# Designing a minibinder against a RelE/ParE family toxin

The target is a type II toxin-antitoxin system RelE/ParE family toxin from Cyanobacteriota.

Target sequence: MNYELEIKAEALADLEGLTQVVRDRIATKINWLAENFEYITPQPLTGNLTFLYKLRVGDYRVLYSFSTEKKIITVHQIGHRRDIYRA

Starting binder: GEEEEEESLAQRRARYGTIVDRAVDKNYDELEREYKKKYGSDEGMDEYLEEKENEYIDEALASGDKNYSNPDKILDFILGQ

Here is the predicted structure of the unmutated complex.
Amino acid sequence: MNYELEIKAEALADLEGLTQVVRDRIATKINWLAENFEYITPQPLTGNLTFLYKLRVGDYRVLYSFSTEKKIITVHQIGHRRDIYRA
Amino acid sequence: GEEEEEESLAQRRARYGTIVDRAVDKNYDELEREYKKKYGSDEGMDEYLEEKENEYIDEALASGDKNYSNPDKILDFILGQ
Repeated sequence: MNYELEIKAEALADLEGLTQVVRDRIATKINWLAENFEYITPQPLTGNLTFLYKLRVGDYRVLYSFSTEKKIITVHQIGHRRDIYRA
Repeated sequence: GEEEEEESLAQRRARYGTIVDRAVDKNYDELEREYKKKYGSDEGMDEYLEEKENEYIDEALASGDKNYSNPDKILDFILGQ
């Protein structure tokens, strides 16, 4: 059963700042995540007590949260691995 | 026998998942450099890392050896050394 995707405005803006090739790679991986989420062990974001998880796409990270009850994955932020620690 | 206040298998898997992910993320430049040196590009690296991470976690859970938390052991395993 596929999860629905919700992409926050901030993540959409992050995507616009990337090249088409990188956007396509990230979109493909996000869709894969939603289609296969029941078989995936979510990787929590290290270094703080957030309720965020990360998906690795090359040098980029997709920060997301999810609800098993609603079957929704919410993408909050997309950025280069060197930049995602700017909180 | 001894009384056990042990994590569940799922909790142990999640804990090792976090340890491994932290080691990979902290050392990503080195891992990327060595991967490209061996394979010529970063193509397939995400899948390679995912596969190696899962194999390592399975081995750690089966072993019970605390040395599996050591970042150097994690990196050596991933690099095939």

Every structure and change in binding described here is a computed prediction, not a measurement.

## 1. p.Asp46Tyr

Q: What happens when p.Asp46Tyr replaces an acid with an aromatic ring in the binder's second helix?

A: The modelled interface improves, and this variant becomes the incumbent. Asp46 forms a salt bridge with target Arg25 and a hydrogen bond to the backbone of target Gly58. Tyrosine instead lies against both residues and target Val57, suggesting that covering this patch matters more than pairing its charge.

The pose also shifts. Binder Gln11 gains a hydrogen bond and packing with target Tyr39, and binder Ala14 meets target Asn36. Binder Asp21 loses its salt bridge to target Lys54, and binder Tyr28 its hydrogen bond to the target's Gly58 backbone.

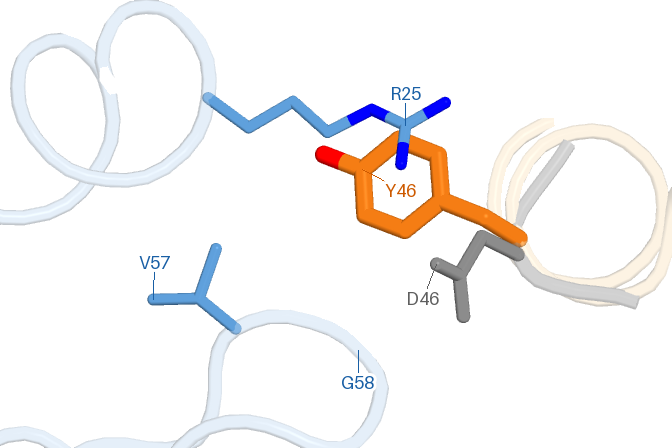
The p.Asp46Tyr site, with the old binder laid onto the new pose: old side chain gray, new one orange, and target Arg25, Val57 and Gly58 blue. Dashes in these pictures mark polar contacts in a single prediction; the text counts only contacts that most of the models share.

## 2. p.Ala10Val and p.Glu53Leu

Q: How does the binder fare with more hydrophobic side chains, p.Ala10Val in helix 1 and p.Glu53Leu in helix 2?

A: It underperforms badly in silico, so the incumbent stays. Ala10 only grazes target Asn36, while Glu53 forms a salt bridge with target Arg56. The variant cannot be placed reliably on the target, and either mutation could be responsible.

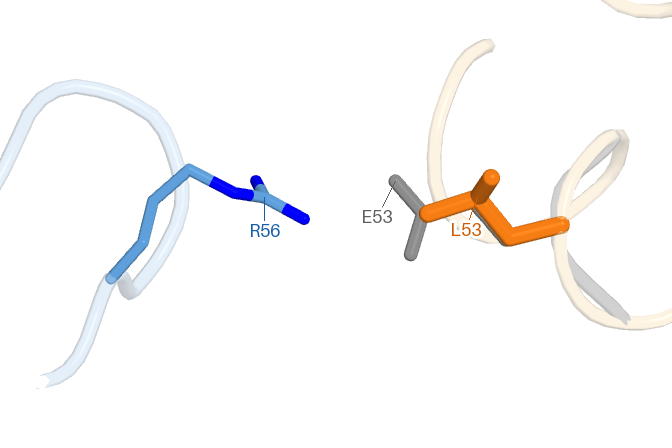
The p.Glu53Leu site beside target Arg56, with the variant laid onto the earlier pose.

## 3. p.Glu47Met

Q: What does p.Glu47Met do by removing a charge from helix 2?

A: Predicted binding is far weaker, and the mutation is dropped. Glu47 pairs with target Arg25, and with methionine no dependable pose emerges. Methionine has similar reach but cannot form a salt bridge, so the charge probably matters.

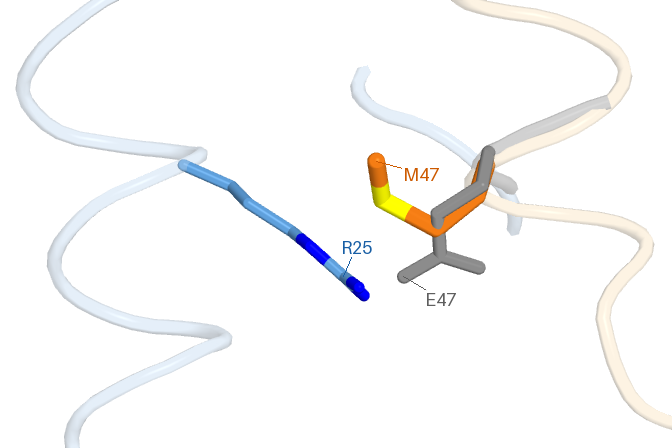
The p.Glu47Met variant superimposed on the earlier pose, near target Arg25.

## 4. p.Thr18Ser and p.Glu53Ile

Q: What follows from combining p.Thr18Ser in helix 1 with p.Glu53Ile in helix 2?

A: The pair is predicted to strengthen binding, and both are carried forward. Ser18 rests against target Ile40, as threonine does. Ile53 gives up the salt bridge to target Arg56 and only brushes it, but binder Glu50 now pairs with that arginine. Neither mutation can be credited alone, though the handover suggests that losing Glu53's charge is not enough to explain variant 2.

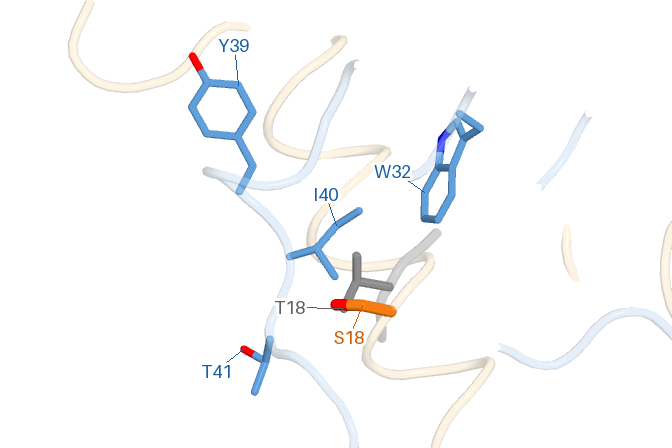
The p.Thr18Ser site with target Trp32, Tyr39, Ile40 and Thr41.

## 5. p.Ala14Phe and p.Asp25Arg

Q: Suppose helix 1 gains a ring through p.Ala14Phe and reverses a charge through p.Asp25Arg. What then?

A: The modelled interface deteriorates sharply, and neither is kept. In the incumbent, Ala14 sits against target Asn36, while Asp25 hydrogen-bonds to target Gln43 and forms salt bridges with target Lys54 and Arg61. The variant has no convincing placement. Arginine facing those positive charges is a plausible cause, although phenylalanine's bulk may contribute.

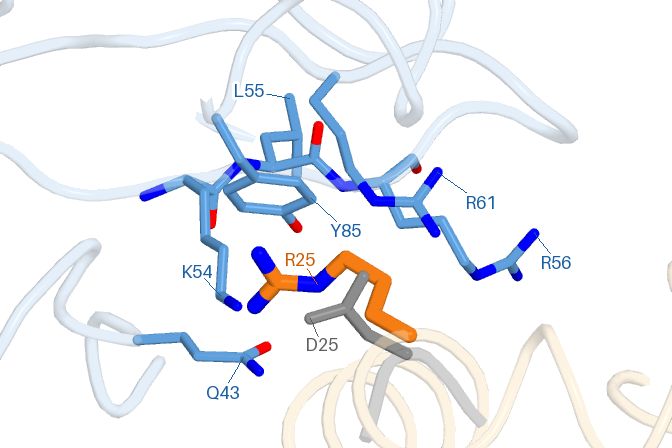
The p.Asp25Arg site overlaid on the earlier pose, among target residues including Gln43, Lys54 and Arg61.

## 6. p.Gln11Glu and p.Tyr46Glu

Q: How does the target receive extra acids, p.Gln11Glu in the binder's helix 1 and p.Tyr46Glu in its helix 2?

A: Predicted binding is much weaker, leaving the incumbent in place. Gln11 nestles against target Tyr39 and hydrogen-bonds to it, while Tyr46 covers target Arg25 and Gly58. With both replaced, the pose becomes uncertain, and this variant cannot separate their effects.

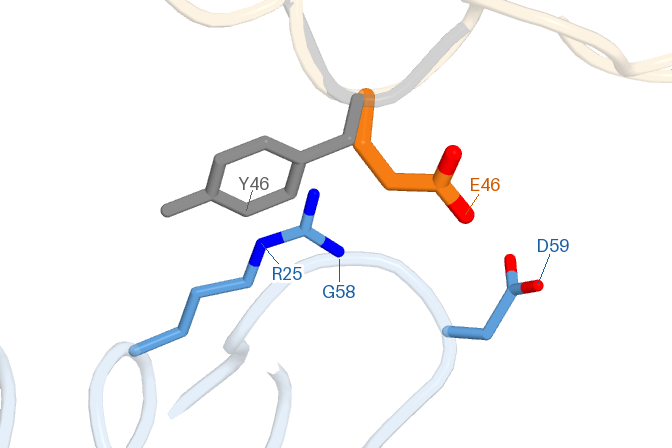
The p.Tyr46Glu site of the double variant, set on the earlier pose beside target Arg25, Gly58 and Asp59.

## 7. p.Tyr46Glu

Q: And what does p.Tyr46Glu do by itself?

A: It also underperforms heavily in silico and is discarded. Replacing the ring that lies on target Arg25 and Gly58 is enough to leave no trustworthy pose. Glutamate could in principle pair with the arginine, but it probably cannot replace the broad aromatic surface. The effect of p.Gln11Glu alone remains unknown.

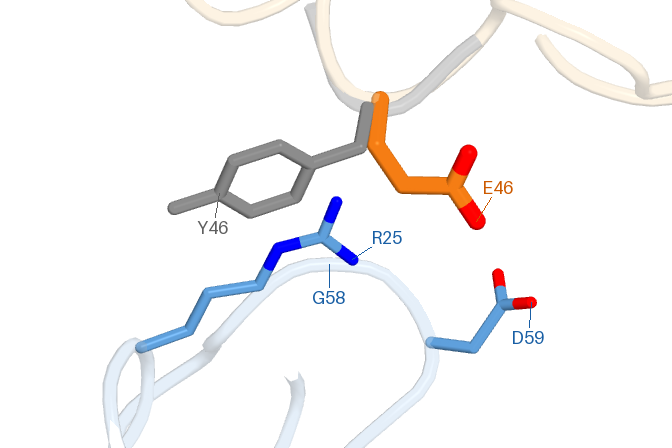
The single p.Tyr46Glu variant on the earlier pose, with target Arg25, Gly58 and Asp59.

## 8. p.Lys26Glu

Q: What comes of reversing a helix 1 charge with p.Lys26Glu?

A: The variant outperforms the incumbent in silico and replaces it. Lys26 has no lasting contact with the target, and Glu26 only skims target Gln43, so contacts explain little. One possibility is that a negative charge better suits a target face rich in lysine and arginine.

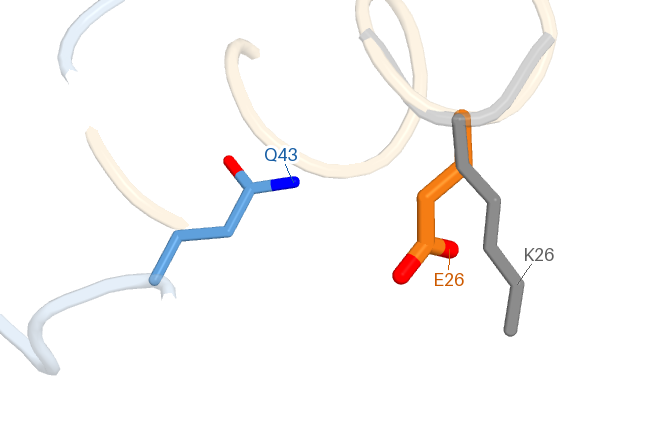
The p.Lys26Glu site next to target Gln43.

## 9. p.Tyr28Pro

Q: What is the effect of p.Tyr28Pro in helix 1?

A: It is predicted to weaken binding greatly, and tyrosine stays. Tyr28 spreads across target Arg56, Gly58, Asp59 and Arg81, with a hydrogen bond to Asp59. Proline keeps only the Arg81 contact and, lacking a backbone amide hydrogen, may also distort the helix. Binder Asp42 no longer sits near the like charge of target Asp59, but any relief appears insufficient.

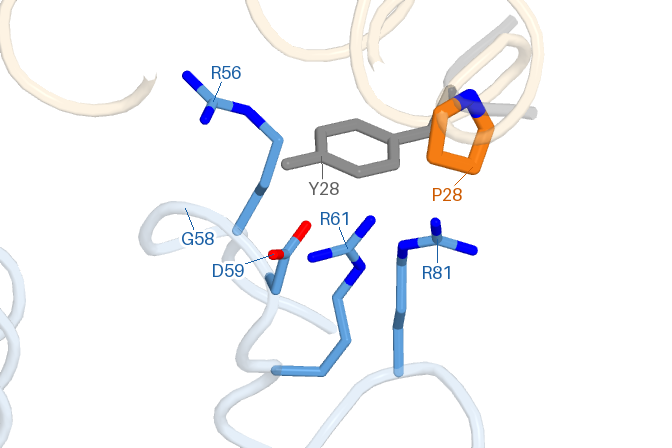
The p.Tyr28Pro site with target Arg56, Gly58, Asp59, Arg61 and Arg81.

## 10. p.Arg15Lys and p.Leu75Ile

Q: Where do two conservative mutations lead, p.Arg15Lys in helix 1 and p.Leu75Ile in helix 3?

A: Predicted binding is stronger, and both join the incumbent. Arg15 hardly reaches target Tyr39, whereas Lys15 settles against it, as a flexible hydrocarbon stem can against a ring. Position 75 has no persistent target contact before or after. The contacts point toward lysine, but its contribution is not isolated.

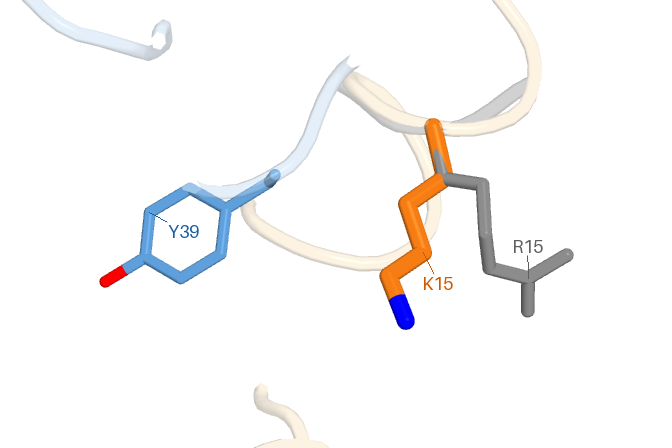
The p.Arg15Lys site beside target Tyr39.

## 11. p.Asp21Glu and p.Tyr46Met

Q: What if p.Asp21Glu lengthens an acid in helix 1 while p.Tyr46Met puts a flexible hydrophobic chain in helix 2?

A: The variant underperforms by a wide margin in silico and is set aside. Asp21 forms salt bridges with target Lys29 and Arg56, and Tyr46 leans on target Arg25 and Gly58. No reliable pose survives the exchange, which suggests that shape matters at one or both positions.

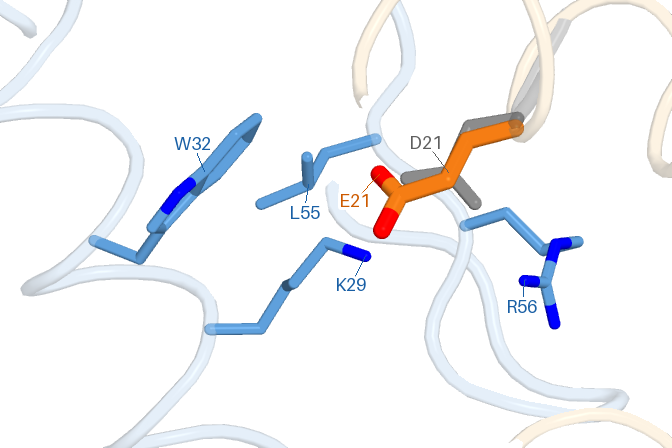
The p.Asp21Glu site superimposed on the earlier pose, with target Lys29, Trp32, Leu55 and Arg56.

## 12. p.Glu26Gln and p.Tyr28Leu

Q: How do p.Glu26Gln and p.Tyr28Leu act together in helix 1?

A: The modelled interface deteriorates severely, so the incumbent holds. Glu26 lightly touches target Gln43, while Tyr28 spans target Arg56, Gly58, Asp59 and Arg81. The variant's placement is uncertain. Leucine may be a poor substitute for a flat ring, but the lost charge could matter too.

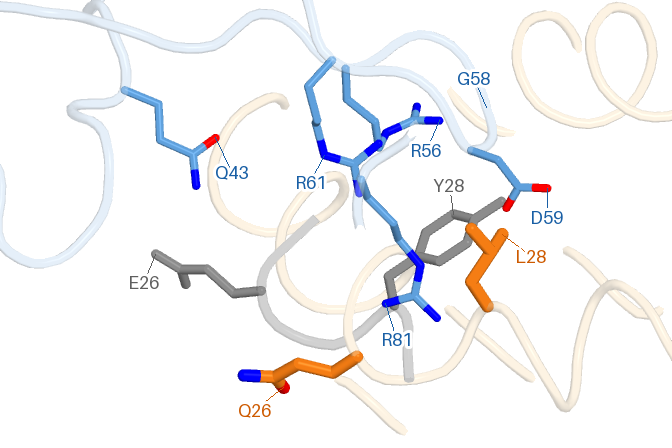
The p.Tyr28Leu and p.Glu26Gln sites with target Gln43, Arg56, Gly58, Asp59, Arg61 and Arg81.

## 13. p.Gly17Ala

Q: What does p.Gly17Ala do by adding a methyl group to helix 1?

A: Predicted binding is essentially unchanged, and the incumbent keeps glycine. Gly17 scarcely meets target Trp32, while alanine rests against it. Closer contact does not always bring a computed gain.

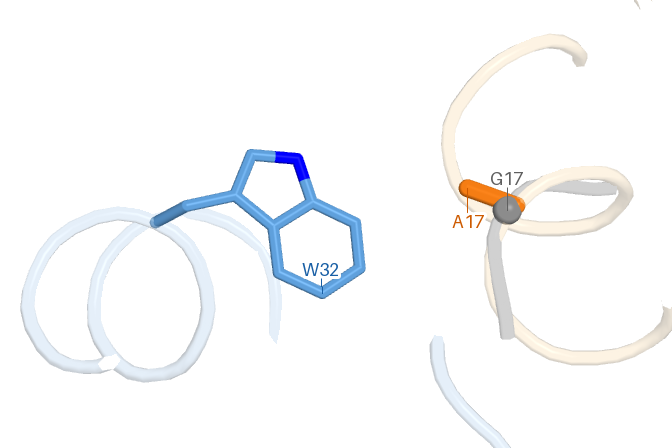
The p.Gly17Ala site next to target Trp32.

## 14. p.Glu26Met

Q: What happens when p.Glu26Met makes this helix 1 position hydrophobic?

A: Predicted binding becomes far weaker, and glutamate is retained. The faint contact with target Gln43 disappears. Elsewhere, binder Tyr28 loses its packing against target Arg56, and binder Asp42 is no longer close to target Asp59. The local contact seems too slight to explain so large a change, hinting at an effect on electrostatics or on how the binder sits.

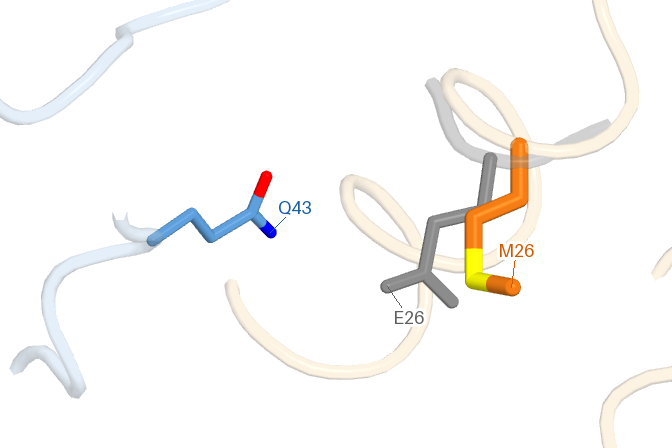
The p.Glu26Met site with target Gln43.

## 15. p.Arg22His

Q: How does p.Arg22His, in helix 1, compare with the incumbent?

A: It underperforms drastically in silico and is not adopted. Arg22 lies along target Gln43, whereas histidine leaves the binder without a well-defined pose. Charge, length and shape all change, so this variant alone cannot say which matters.

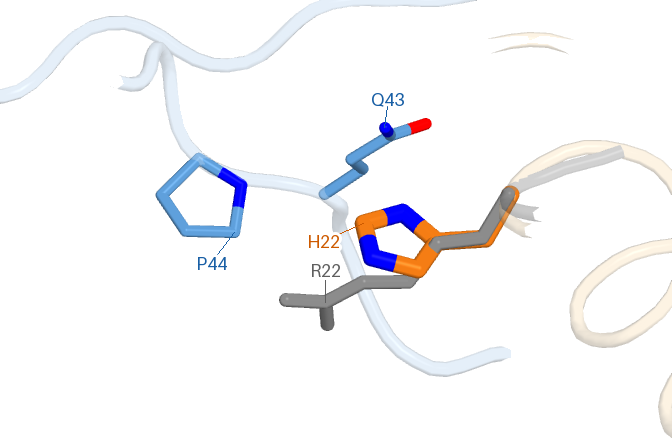
The p.Arg22His variant laid onto the earlier pose, near target Gln43 and Pro44.

## 16. p.Arg22Ser

Q: What about a small polar residue at the same position, p.Arg22Ser?

A: The variant performs about level with the incumbent in silico, so arginine stays. Serine preserves the contact with target Gln43. Neither positive charge nor length therefore seems necessary, and histidine's difficulty may lie in fitting its rigid ring.

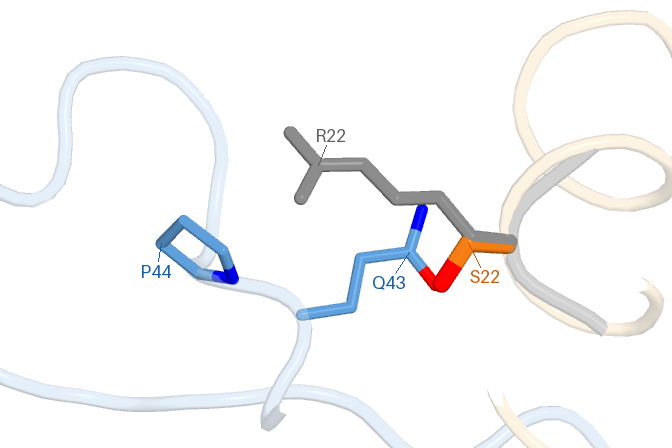
The p.Arg22Ser site with target Gln43 and Pro44.

## 17. p.Asp25Gly and p.Tyr46His

Q: What results from p.Asp25Gly in helix 1 together with p.Tyr46His in helix 2?

A: The combination is predicted to weaken binding sharply and is rejected. Glycine removes the side chain that engages target Gln43, Lys54 and Arg61, and may loosen the helix. Histidine offers target Arg25 and Gly58 a smaller, more polar ring than tyrosine does. Either could explain why no credible pose is found.

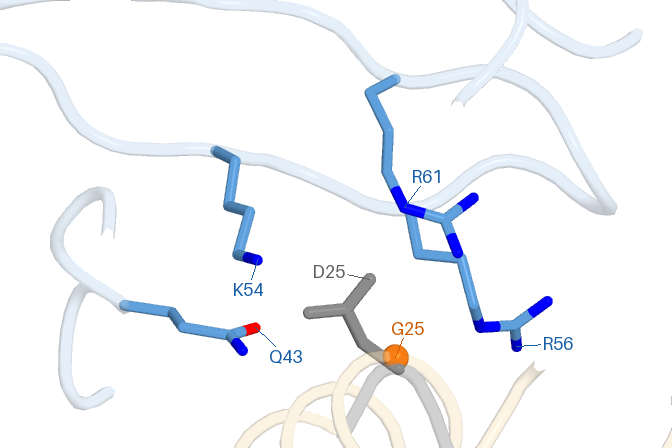
The p.Asp25Gly site overlaid on the earlier pose, with target Gln43, Lys54, Arg56 and Arg61.

## 18. p.Arg22His and p.Glu26Asn

Q: How does p.Arg22His fare with p.Glu26Asn one helical turn away?

A: Predicted binding is much weaker, and the incumbent stands. Arg22 and, more faintly, Glu26 touch target Gln43, but the variant cannot be positioned with any certainty. Histidine alone already has this effect, so little can be inferred about asparagine.

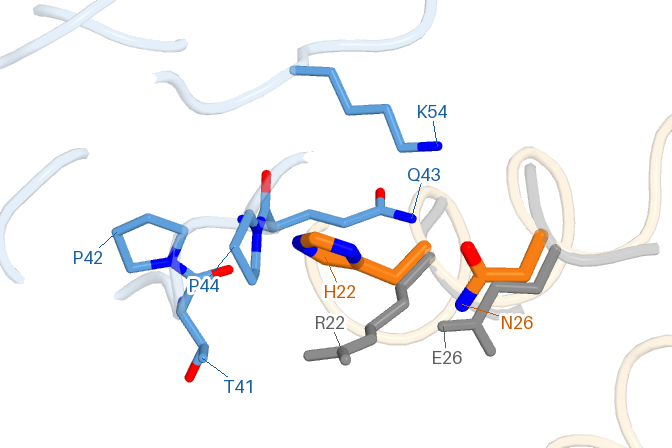
The p.Arg22His and p.Glu26Asn sites set on the earlier pose, with target Thr41, Pro42, Gln43, Pro44 and Lys54.

## 19. p.Tyr46Asp

Q: What happens if p.Tyr46Asp restores the starting residue in helix 2?

A: The modelled interface deteriorates greatly, and tyrosine is kept. Without the ring against target Arg25 and Gly58, the binder has no secure pose, even though aspartate contacts those residues in the starting design. This supports the inference from variant 1 that aromatic packing suits the patch.

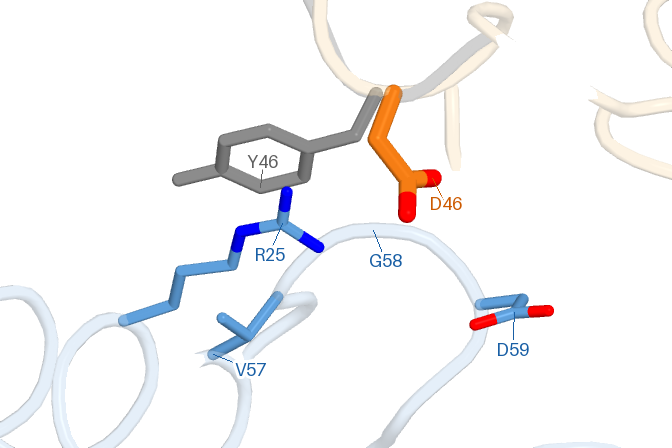
The p.Tyr46Asp variant on the earlier pose, with target Arg25, Val57, Gly58 and Asp59.

## What this target wants from a binder

The best design overall is variant 10, which carries p.Arg15Lys, p.Thr18Ser, p.Lys26Glu, p.Asp46Tyr, p.Glu53Ile and p.Leu75Ile. It far outperforms the starting binder in silico, and its interface is predicted with confidence.

Final binder: GEEEEEESLAQRRAKYGSIVDRAVDENYDELEREYKKKYGSDEGMYEYLEEKINEYIDEALASGDKNYSNPDKIIDFILGQ

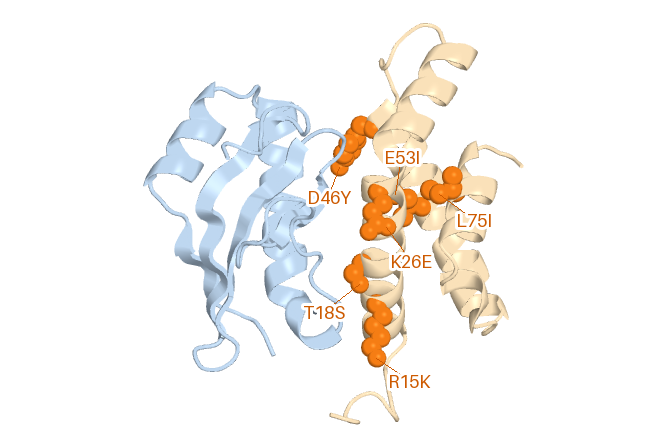
The whole final complex, with the target pale blue, the binder pale orange and side chains that differ from the start as orange spheres.

The predictions favor acids on helices 1 and 2 facing the target's positive charges. Binder Asp21 pairs with target Lys29 and Arg56, binder Asp25 with target Lys54 and Arg61, binder Asp29 with target Arg81, and binder Glu32 with target Arg81 and Arg82. On helix 2, Glu47 and Glu50 meet target Arg25 and Arg56, respectively. Glutamate is also preferred at binder position 26, despite minimal contact.

They also favor tyrosine at binder positions 28 and 46, covering target Gly58 and nearby arginines. Earlier in helix 1, binder Gln11 and Lys15 engage target Tyr39, while the binder's small Ala14 and Ser18 fit against target Asn36 and Ile40, respectively. The binder tolerates alanine at 17 and serine at 22.

The clearest things to avoid in the binder are an acid at 46, proline at 28, histidine at 22, and methionine in place of Glu26 or Glu47. Replacing Asp21 or Asp25 also looks risky in the predictions, although each is changed only alongside another mutation.